Client: The target is a bacterial SnoaL-like domain-containing protein, with this sequence: MNNAATVSLEQRLAAMEDRLAIYNLIASHPLSADTGHGPFFPEVYTEDAVFDRGSAAPGAVGREQLVALVESAAHKQAIAGGLAHFGNLPYVELDGDTARVTSYLMLIRFQGDSPETELANHGLSRGHQVFRVLVNRWLVVRTAHGWRIKSRTLHPMDGSEPAQALLQEVVVRPPLSPSAARPGQASPEPSGS

The starting minibinder is: GLPRHKTVKTKKEAKAYAKALKKQVEKDPDEVIRNSSVLKLQDPKTGEWNVFVPADIPDFHII

The predicted pose of the binder on its target:
Amino acid sequence: MNNAATVSLEQRLAAMEDRLAIYNLIASHPLSADTGHGPFFPEVYTEDAVFDRGSAAPGAVGREQLVALVESAAHKQAIAGGLAHFGNLPYVELDGDTARVTSYLMLIRFQGDSPETELANHGLSRGHQVFRVLVNRWLVVRTAHGWRIKSRTLHPMDGSEPAQALLQEVVVRPPLSPSAARPGQASPEPSGS
Amino acid sequence: GLPRHKTVKTKKEAKAYAKALKKQVEKDPDEVIRNSSVLKLQDPKTGEWNVFVPADIPDFHII
């Protein structure tokens, strides 16, 4: 962006607000999954959202099916056994009213049936296991009610091509920082708005 | 009995199969299977319907 001086303060604030809203939307998702239900989980998706789990499991279409995933007895039993979903800080490619978002998903499971092991200065532990790592691709869109997930795709990080393809789509060009283009000392205001 | 995972082309077929499979699952001697129930979910790429028992899917809980 060559026109940092022509980008209004209002436009800059709106872009920051959008990024923060998207970060918070994505951060909230594993928390809603780990509680197993609530009106929260379907509300972060659009009505027609799609969820593709690649080779890992059957996907879902629309909020009703997405709710069926988190409300299932199988999922609730997993949560009761100490399952947790973890994501990293997502990579956000904001473009107006849409964003392409890429992150990892890590599943951690409490090893409740494992023997206890004494840890120096930390007592007894049965441990936790990272048993899945996936690439998590999201398409998010601005709606009348805020940012919502329109599409989500998962592929296992198991050495197969589909996960690498998702990652390779975003490692084409490094992200640019708007602050790197800020005017220097005593820069005159550019003509134009 | 009925296979515990089937792909069908329509929602109507999925509903009918899920109803029949649920009756079988409710009587399964394995408590894990009985407590898993039956789901019907549409494949977002093909539009076909998966009718299955979540306990049979090791990665079902990846959400």

Consultant: All the structures and binding outcomes here are computed from models of the complex, not measured.

Client: What happens with P to D at position 54 of the binder?

Consultant: This loop proline only grazes the target's A74. The candidate comes out ahead in the prediction and becomes the reference. D54 rests against A74 and hydrogen bonds to the backbone of A73 and A74, while binder S37 gains a bond to A73. Aspartate can accept hydrogen bonds where proline's ring cannot, which probably anchors the loop.

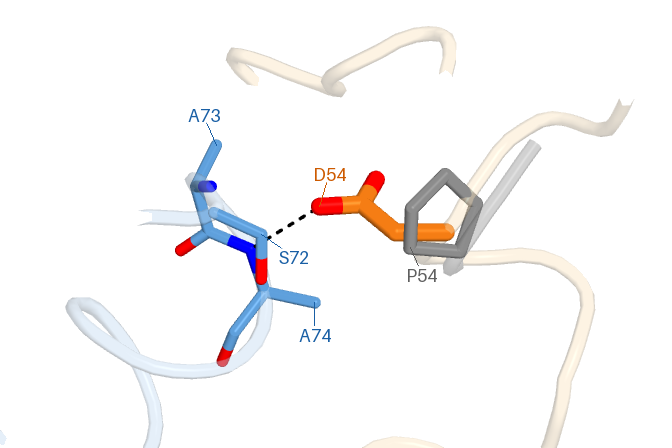
P to D at position 54 beside target S72, A73 and A74, with the old side chain gray, the new one orange and the target blue. These views use one predicted model apiece and draw its polar contacts as dashes; a bond that most other predictions lack is treated as absent in the text.

Client: How about L to R at position 39, I to V at 57 and F to L at 60?

Consultant: Binder L39, on the second strand, touches target S72, and I57 touches A57. F60 lies against L69, S72 and A74, with a backbone hydrogen bond to R53. This candidate ranks far lower, and no reliable bound arrangement emerges. Adding a charge while shrinking hydrophobic side chains may undo the packing, but the substitutions cannot be judged separately.

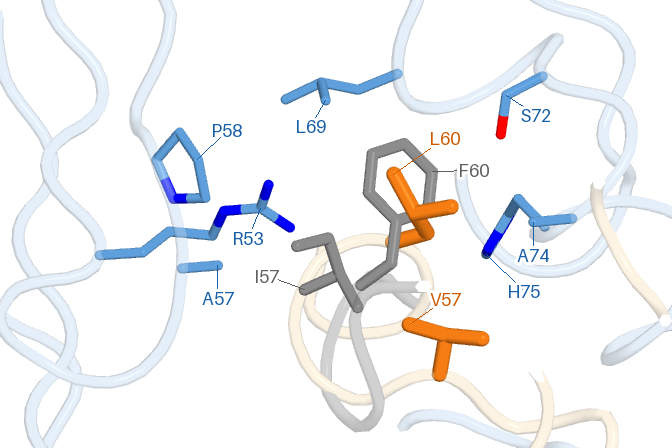
F to L at position 60 and I to V at 57, near target A57, L69, S72 and A74.

Client: And L to D at position 41?

Consultant: L41, also on the second strand, sits against the target's G59, Q65 and L69. The substitution is predicted to impair binding severely, leaving the binder's placement uncertain. Aspartate is costly to shield from water and is a poor strand former, so this site likely needs a hydrophobic side chain.

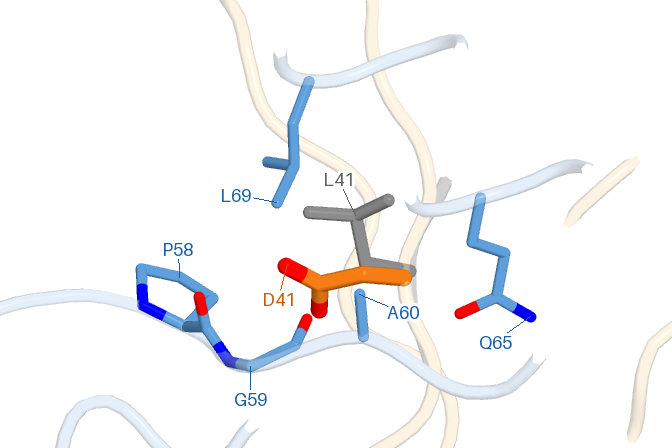
L to D at position 41, overlaid on the earlier pose, near target G59, Q65 and L69.

Client: What about R to K at position 34, P to H at 44 and D to G at 59?

Consultant: R34, in the binder's second helix, has a backbone hydrogen bond to target Q77. In the loops, P44 touches V50, D52 and G59 of the target, and D59 touches A56 and forms a salt bridge with R132. The candidate ranks about level, so the reference stays. K34 has no lasting contact, H44 keeps V50 and D52, and G59 merely brushes R53. The salt bridges to target R132 and D52 disappear, while binder K11 gains one with E64. The lost bridges may matter little, or the gains may offset them.

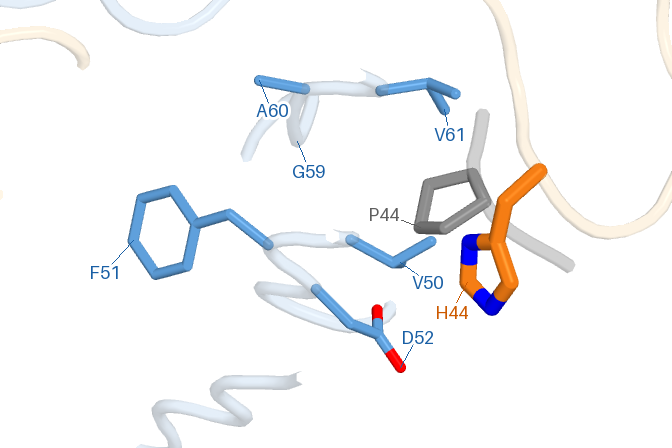
P to H at position 44, near target V50, D52 and G59.

Client: Suppose P to H at position 44 comes with E to K at 26 and F to L at 52?

Consultant: P44 has those same contacts. E26, in the binder's first helix, makes no lasting contact, and F52, on its third strand, leans on target P58. This combination is predicted to improve binding, and all three substitutions enter the reference. H44 touches V50 and now hydrogen bonds to target D52, L52 still meets P58, and K26 stays off the interface. Binder K11 pairs with E64, and L39 reaches L69. Histidine's bond to the acidic side chain may help, but no substitution can take the credit alone.

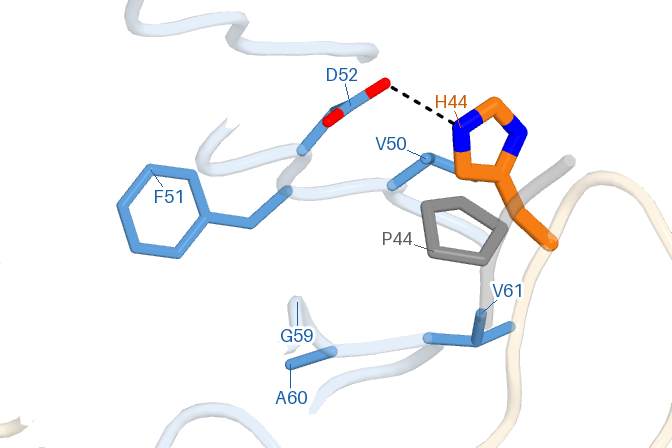
P to H at position 44, alongside target V50, F51 and D52.

Client: How does S to D at position 37 fare with L to M at 39 and D to E at 54?

Consultant: All three sit along one stretch of the target. S37, in a loop, touches S72 and bonds to the A73 backbone, L39 covers A68, L69 and S72, and D54 bonds to the backbone of A73 and A74. The candidate falls far behind in the prediction. The contacts do not explain this well: M39 and E54 keep theirs, and E54 even adds a bond to S72, though D37 loses S72 and binder F60 loses A74. Repulsion between D37 and E54, both near A73, is one possibility.

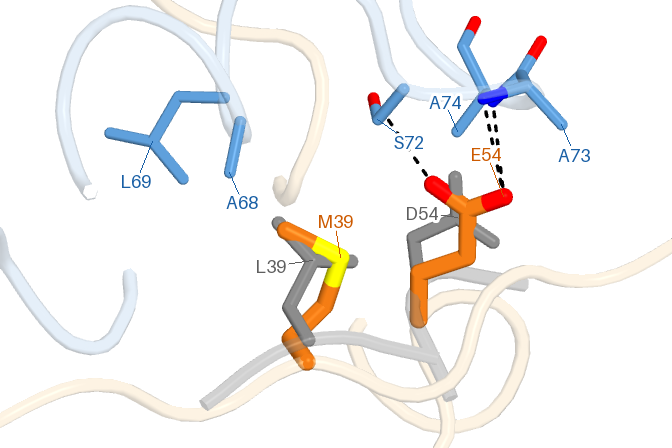
D to E at position 54 and L to M at 39, near target A68, L69, S72, A73 and A74.

Client: What does S to R at position 37 do alone?

Consultant: It replaces the serine that rests on target S72 and bonds to A73. The result ranks much worse, with no dependable model of the complex. Since the aspartate candidate also suffered, the likely problem is limited room more than the sign of the charge.

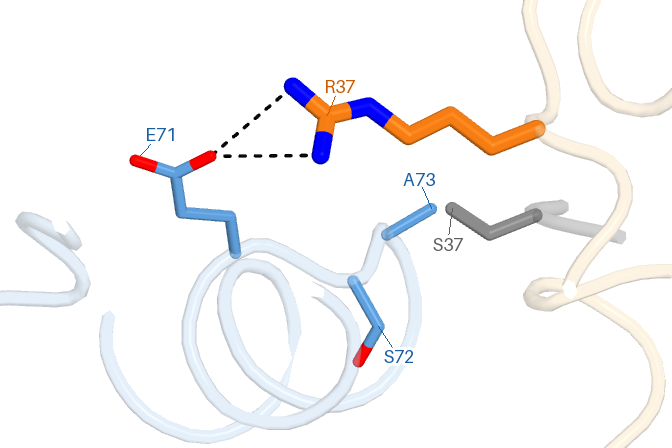
S to R at position 37, near target E71, S72 and A73.

Client: And K to Q at position 45, D to V at 54 and F to H at 60?

Consultant: The binder's loop residue K45 hardly reaches target D52. D54 holds the backbone of A73 and A74, and F60 lies over L69, S72 and A74. Together the substitutions are predicted to impair binding greatly, and the binder finds no convincing position. Valine cannot make aspartate's side-chain hydrogen bonds, and histidine is smaller and more polar than phenylalanine, so either could be responsible.

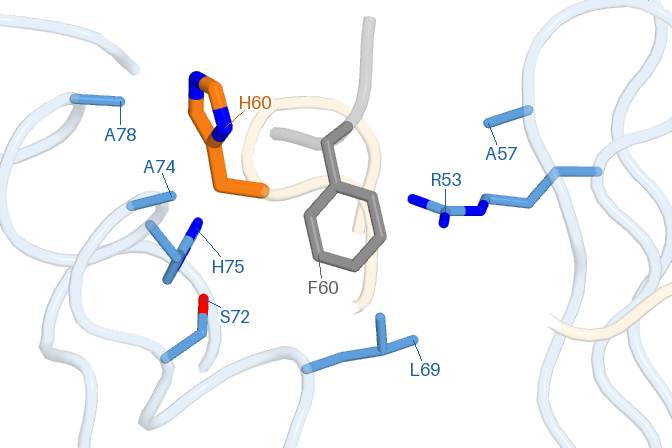
F to H at position 60, near target R53, L69, S72 and A74.

Client: What about S to L at position 37, L to F at 39 and I to E at 63?

Consultant: S37 and L39 flank target S72. I63, the binder's last residue, nestles among A33, F41, L69, V70, H75 and H85, with backbone hydrogen bonds to H85 and R152. This candidate ranks far lower, and its binding mode is unresolved. Glutamate probably suits that largely hydrophobic pocket poorly, although the added bulk at 37 and 39 could also contribute.

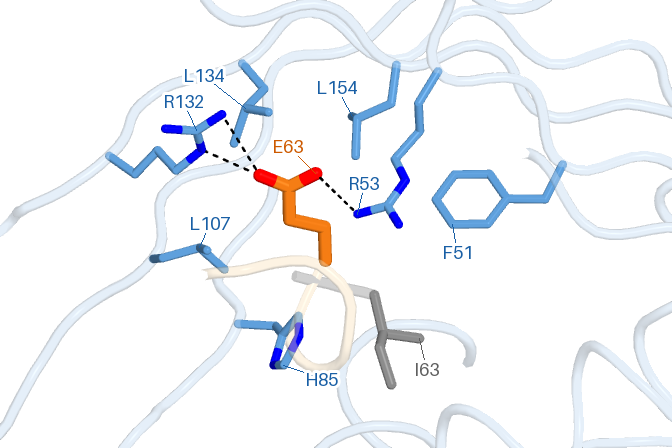
I to E at position 63, with target F51, R53, H85, L107 and R132.

Client: How about I to V at position 63?

Consultant: That trims the isoleucine in the same pocket. The prediction is essentially unchanged, and the reference keeps I63. Valine loses its packing against target L69 and H85 but retains A33, F41, V70, H75 and the backbone bonds. A slightly smaller branched hydrophobe seems to fill enough of the space.

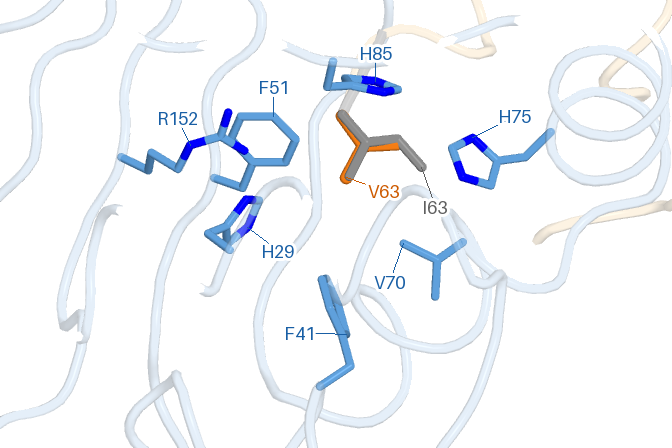
I to V at position 63, among target F41, V70, H75, H85 and R152.

Client: And L to V at position 39?

Consultant: L39 covers the target's A68, L69 and S72. The candidate ranks about the same and is not adopted. V39 just skims A68, while binder L41 picks up P58. Leucine's reach therefore appears dispensable here.

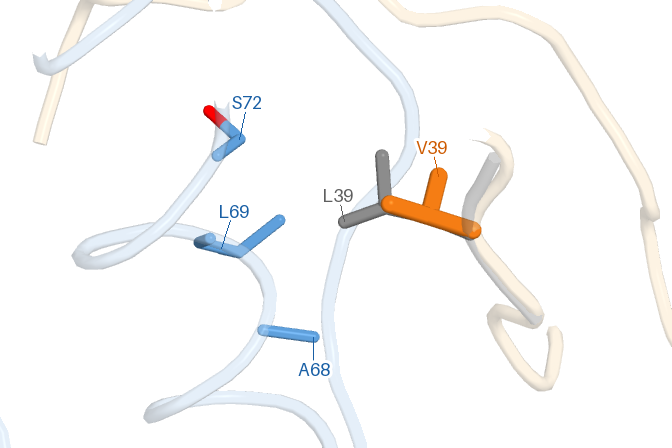
L to V at position 39, near target A68, L69 and S72.

Client: What comes of W to V at position 49, I to W at 62 and I to R at 63?

Consultant: W49, on the binder's third strand, touches target Q65. I62 fits against L107, R132 and L134, with a backbone hydrogen bond to R53, and I63 fills its pocket. This one comes out far behind in the prediction, without a trustworthy bound structure. Tryptophan and arginine may be too large for these sites, and losing W49 might also unsettle the binder's fold.

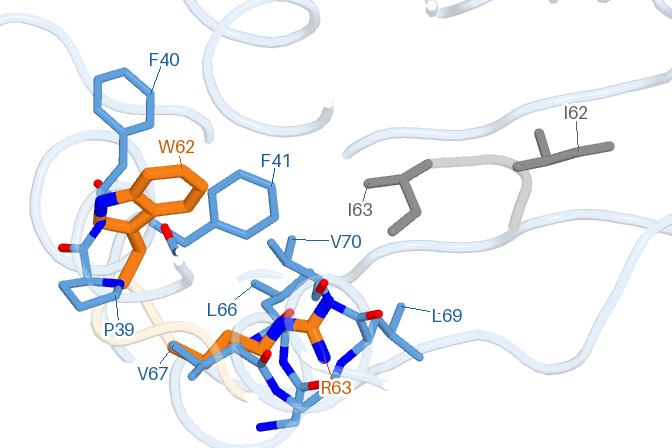
I to R at position 63 and I to W at 62, overlaid on the earlier pose, with target F41, Q65, L69 and V70.

Client: What about Q to L at position 42, F to Y at 60 and H to V at 61?

Consultant: Q42, on the second strand, touches target V61 and has a backbone hydrogen bond to Q65. F60 covers L69, S72 and A74, while H61 meets A78, L83 and F131 and makes a backbone bond to H85. The candidate ranks worse. L42 keeps the old contacts and Y60 adds hydrogen bonds to L69 and S72, but the binder's V61 no longer reaches F131. Binder L39 also loses L69, H44 its bond to D52, and I63 its contact with V70. The new bonds may not repay the looser packing.

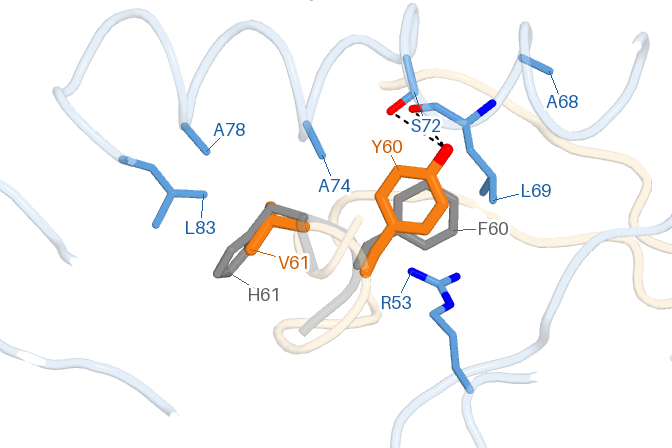
F to Y at position 60 and H to V at 61, near target L69, S72, A78 and L83.

Client: And Q to K at position 42 by itself?

Consultant: The glutamine meets target V61 and Q65. Predicted binding holds steady, and the reference stands. Lysine preserves both contacts, as leucine did, probably because the hydrogen bond uses the backbone and any of these side chains can lean on V61.

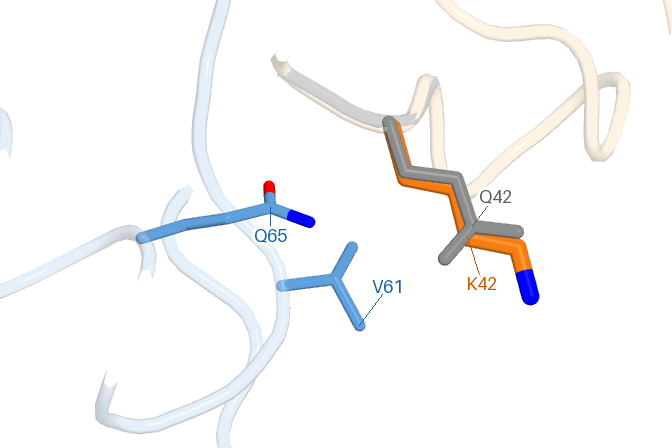
Q to K at position 42, beside target V61 and Q65.

Client: What if Q to K at position 42 is joined by P to D at 3 and K to Y at 40?

Consultant: Q42 is as before, binder P3 has no lasting target contact, and K40, on the second strand, grazes Q65. The candidate ranks level with the reference and is not carried forward. D3 stays clear of the target, Y40 only brushes E64 and Q65, and K42 keeps its contacts. Binder I57 gains P58 while I63 loses V70. Positions 3 and 40 look peripheral.

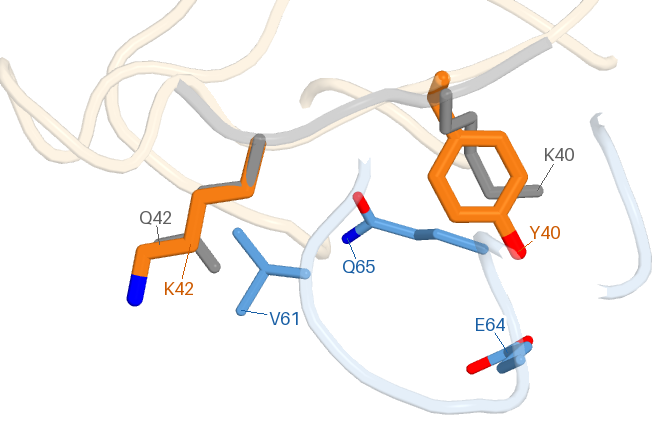
Q to K at position 42 and K to Y at 40, near target V61, E64 and Q65.

Client: Which design is best overall?

Consultant: It carries P to D at position 54, E to K at 26, P to H at 44 and F to L at 52. It ranks far higher than the start, with a confidently modelled interface: GLPRHKTVKTKKEAKAYAKALKKQVKKDPDEVIRNSSVLKLQDHKTGEWNVLVDADIPDFHII

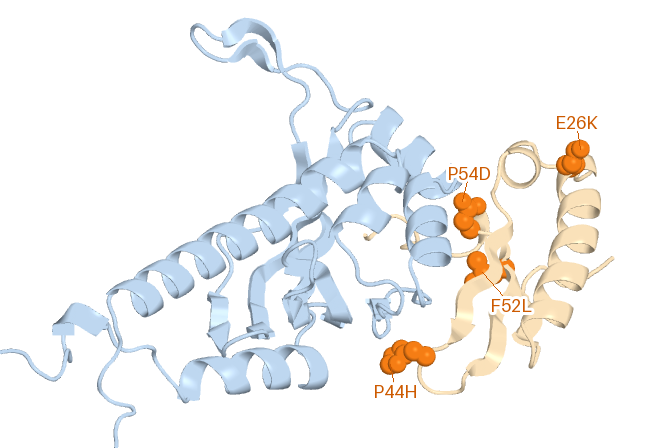
The final complex, with the target pale blue, the binder pale orange and the side chains that differ from the start as orange spheres.

Client: So what does this target want from a binder?

Consultant: The predictions favor a tail held by backbone hydrogen bonds to target R53, H85 and R152, with isoleucine or valine at 63. They also favor keeping F60, H61 and I62, although these were only changed alongside other substitutions. Elsewhere they favor hydrophobic leucine at 41, small serine at 37, and aspartate at 54 to engage the backbone of A73 and A74. H44 against target D52 belongs to a favorable combination. Position 42 tolerates lysine and 39 tolerates valine. Avoid aspartate at 41 and arginine at 37, be wary of charge or bulk at 62 and 63, and do not assume that extra hydrogen bonds mean stronger predicted binding.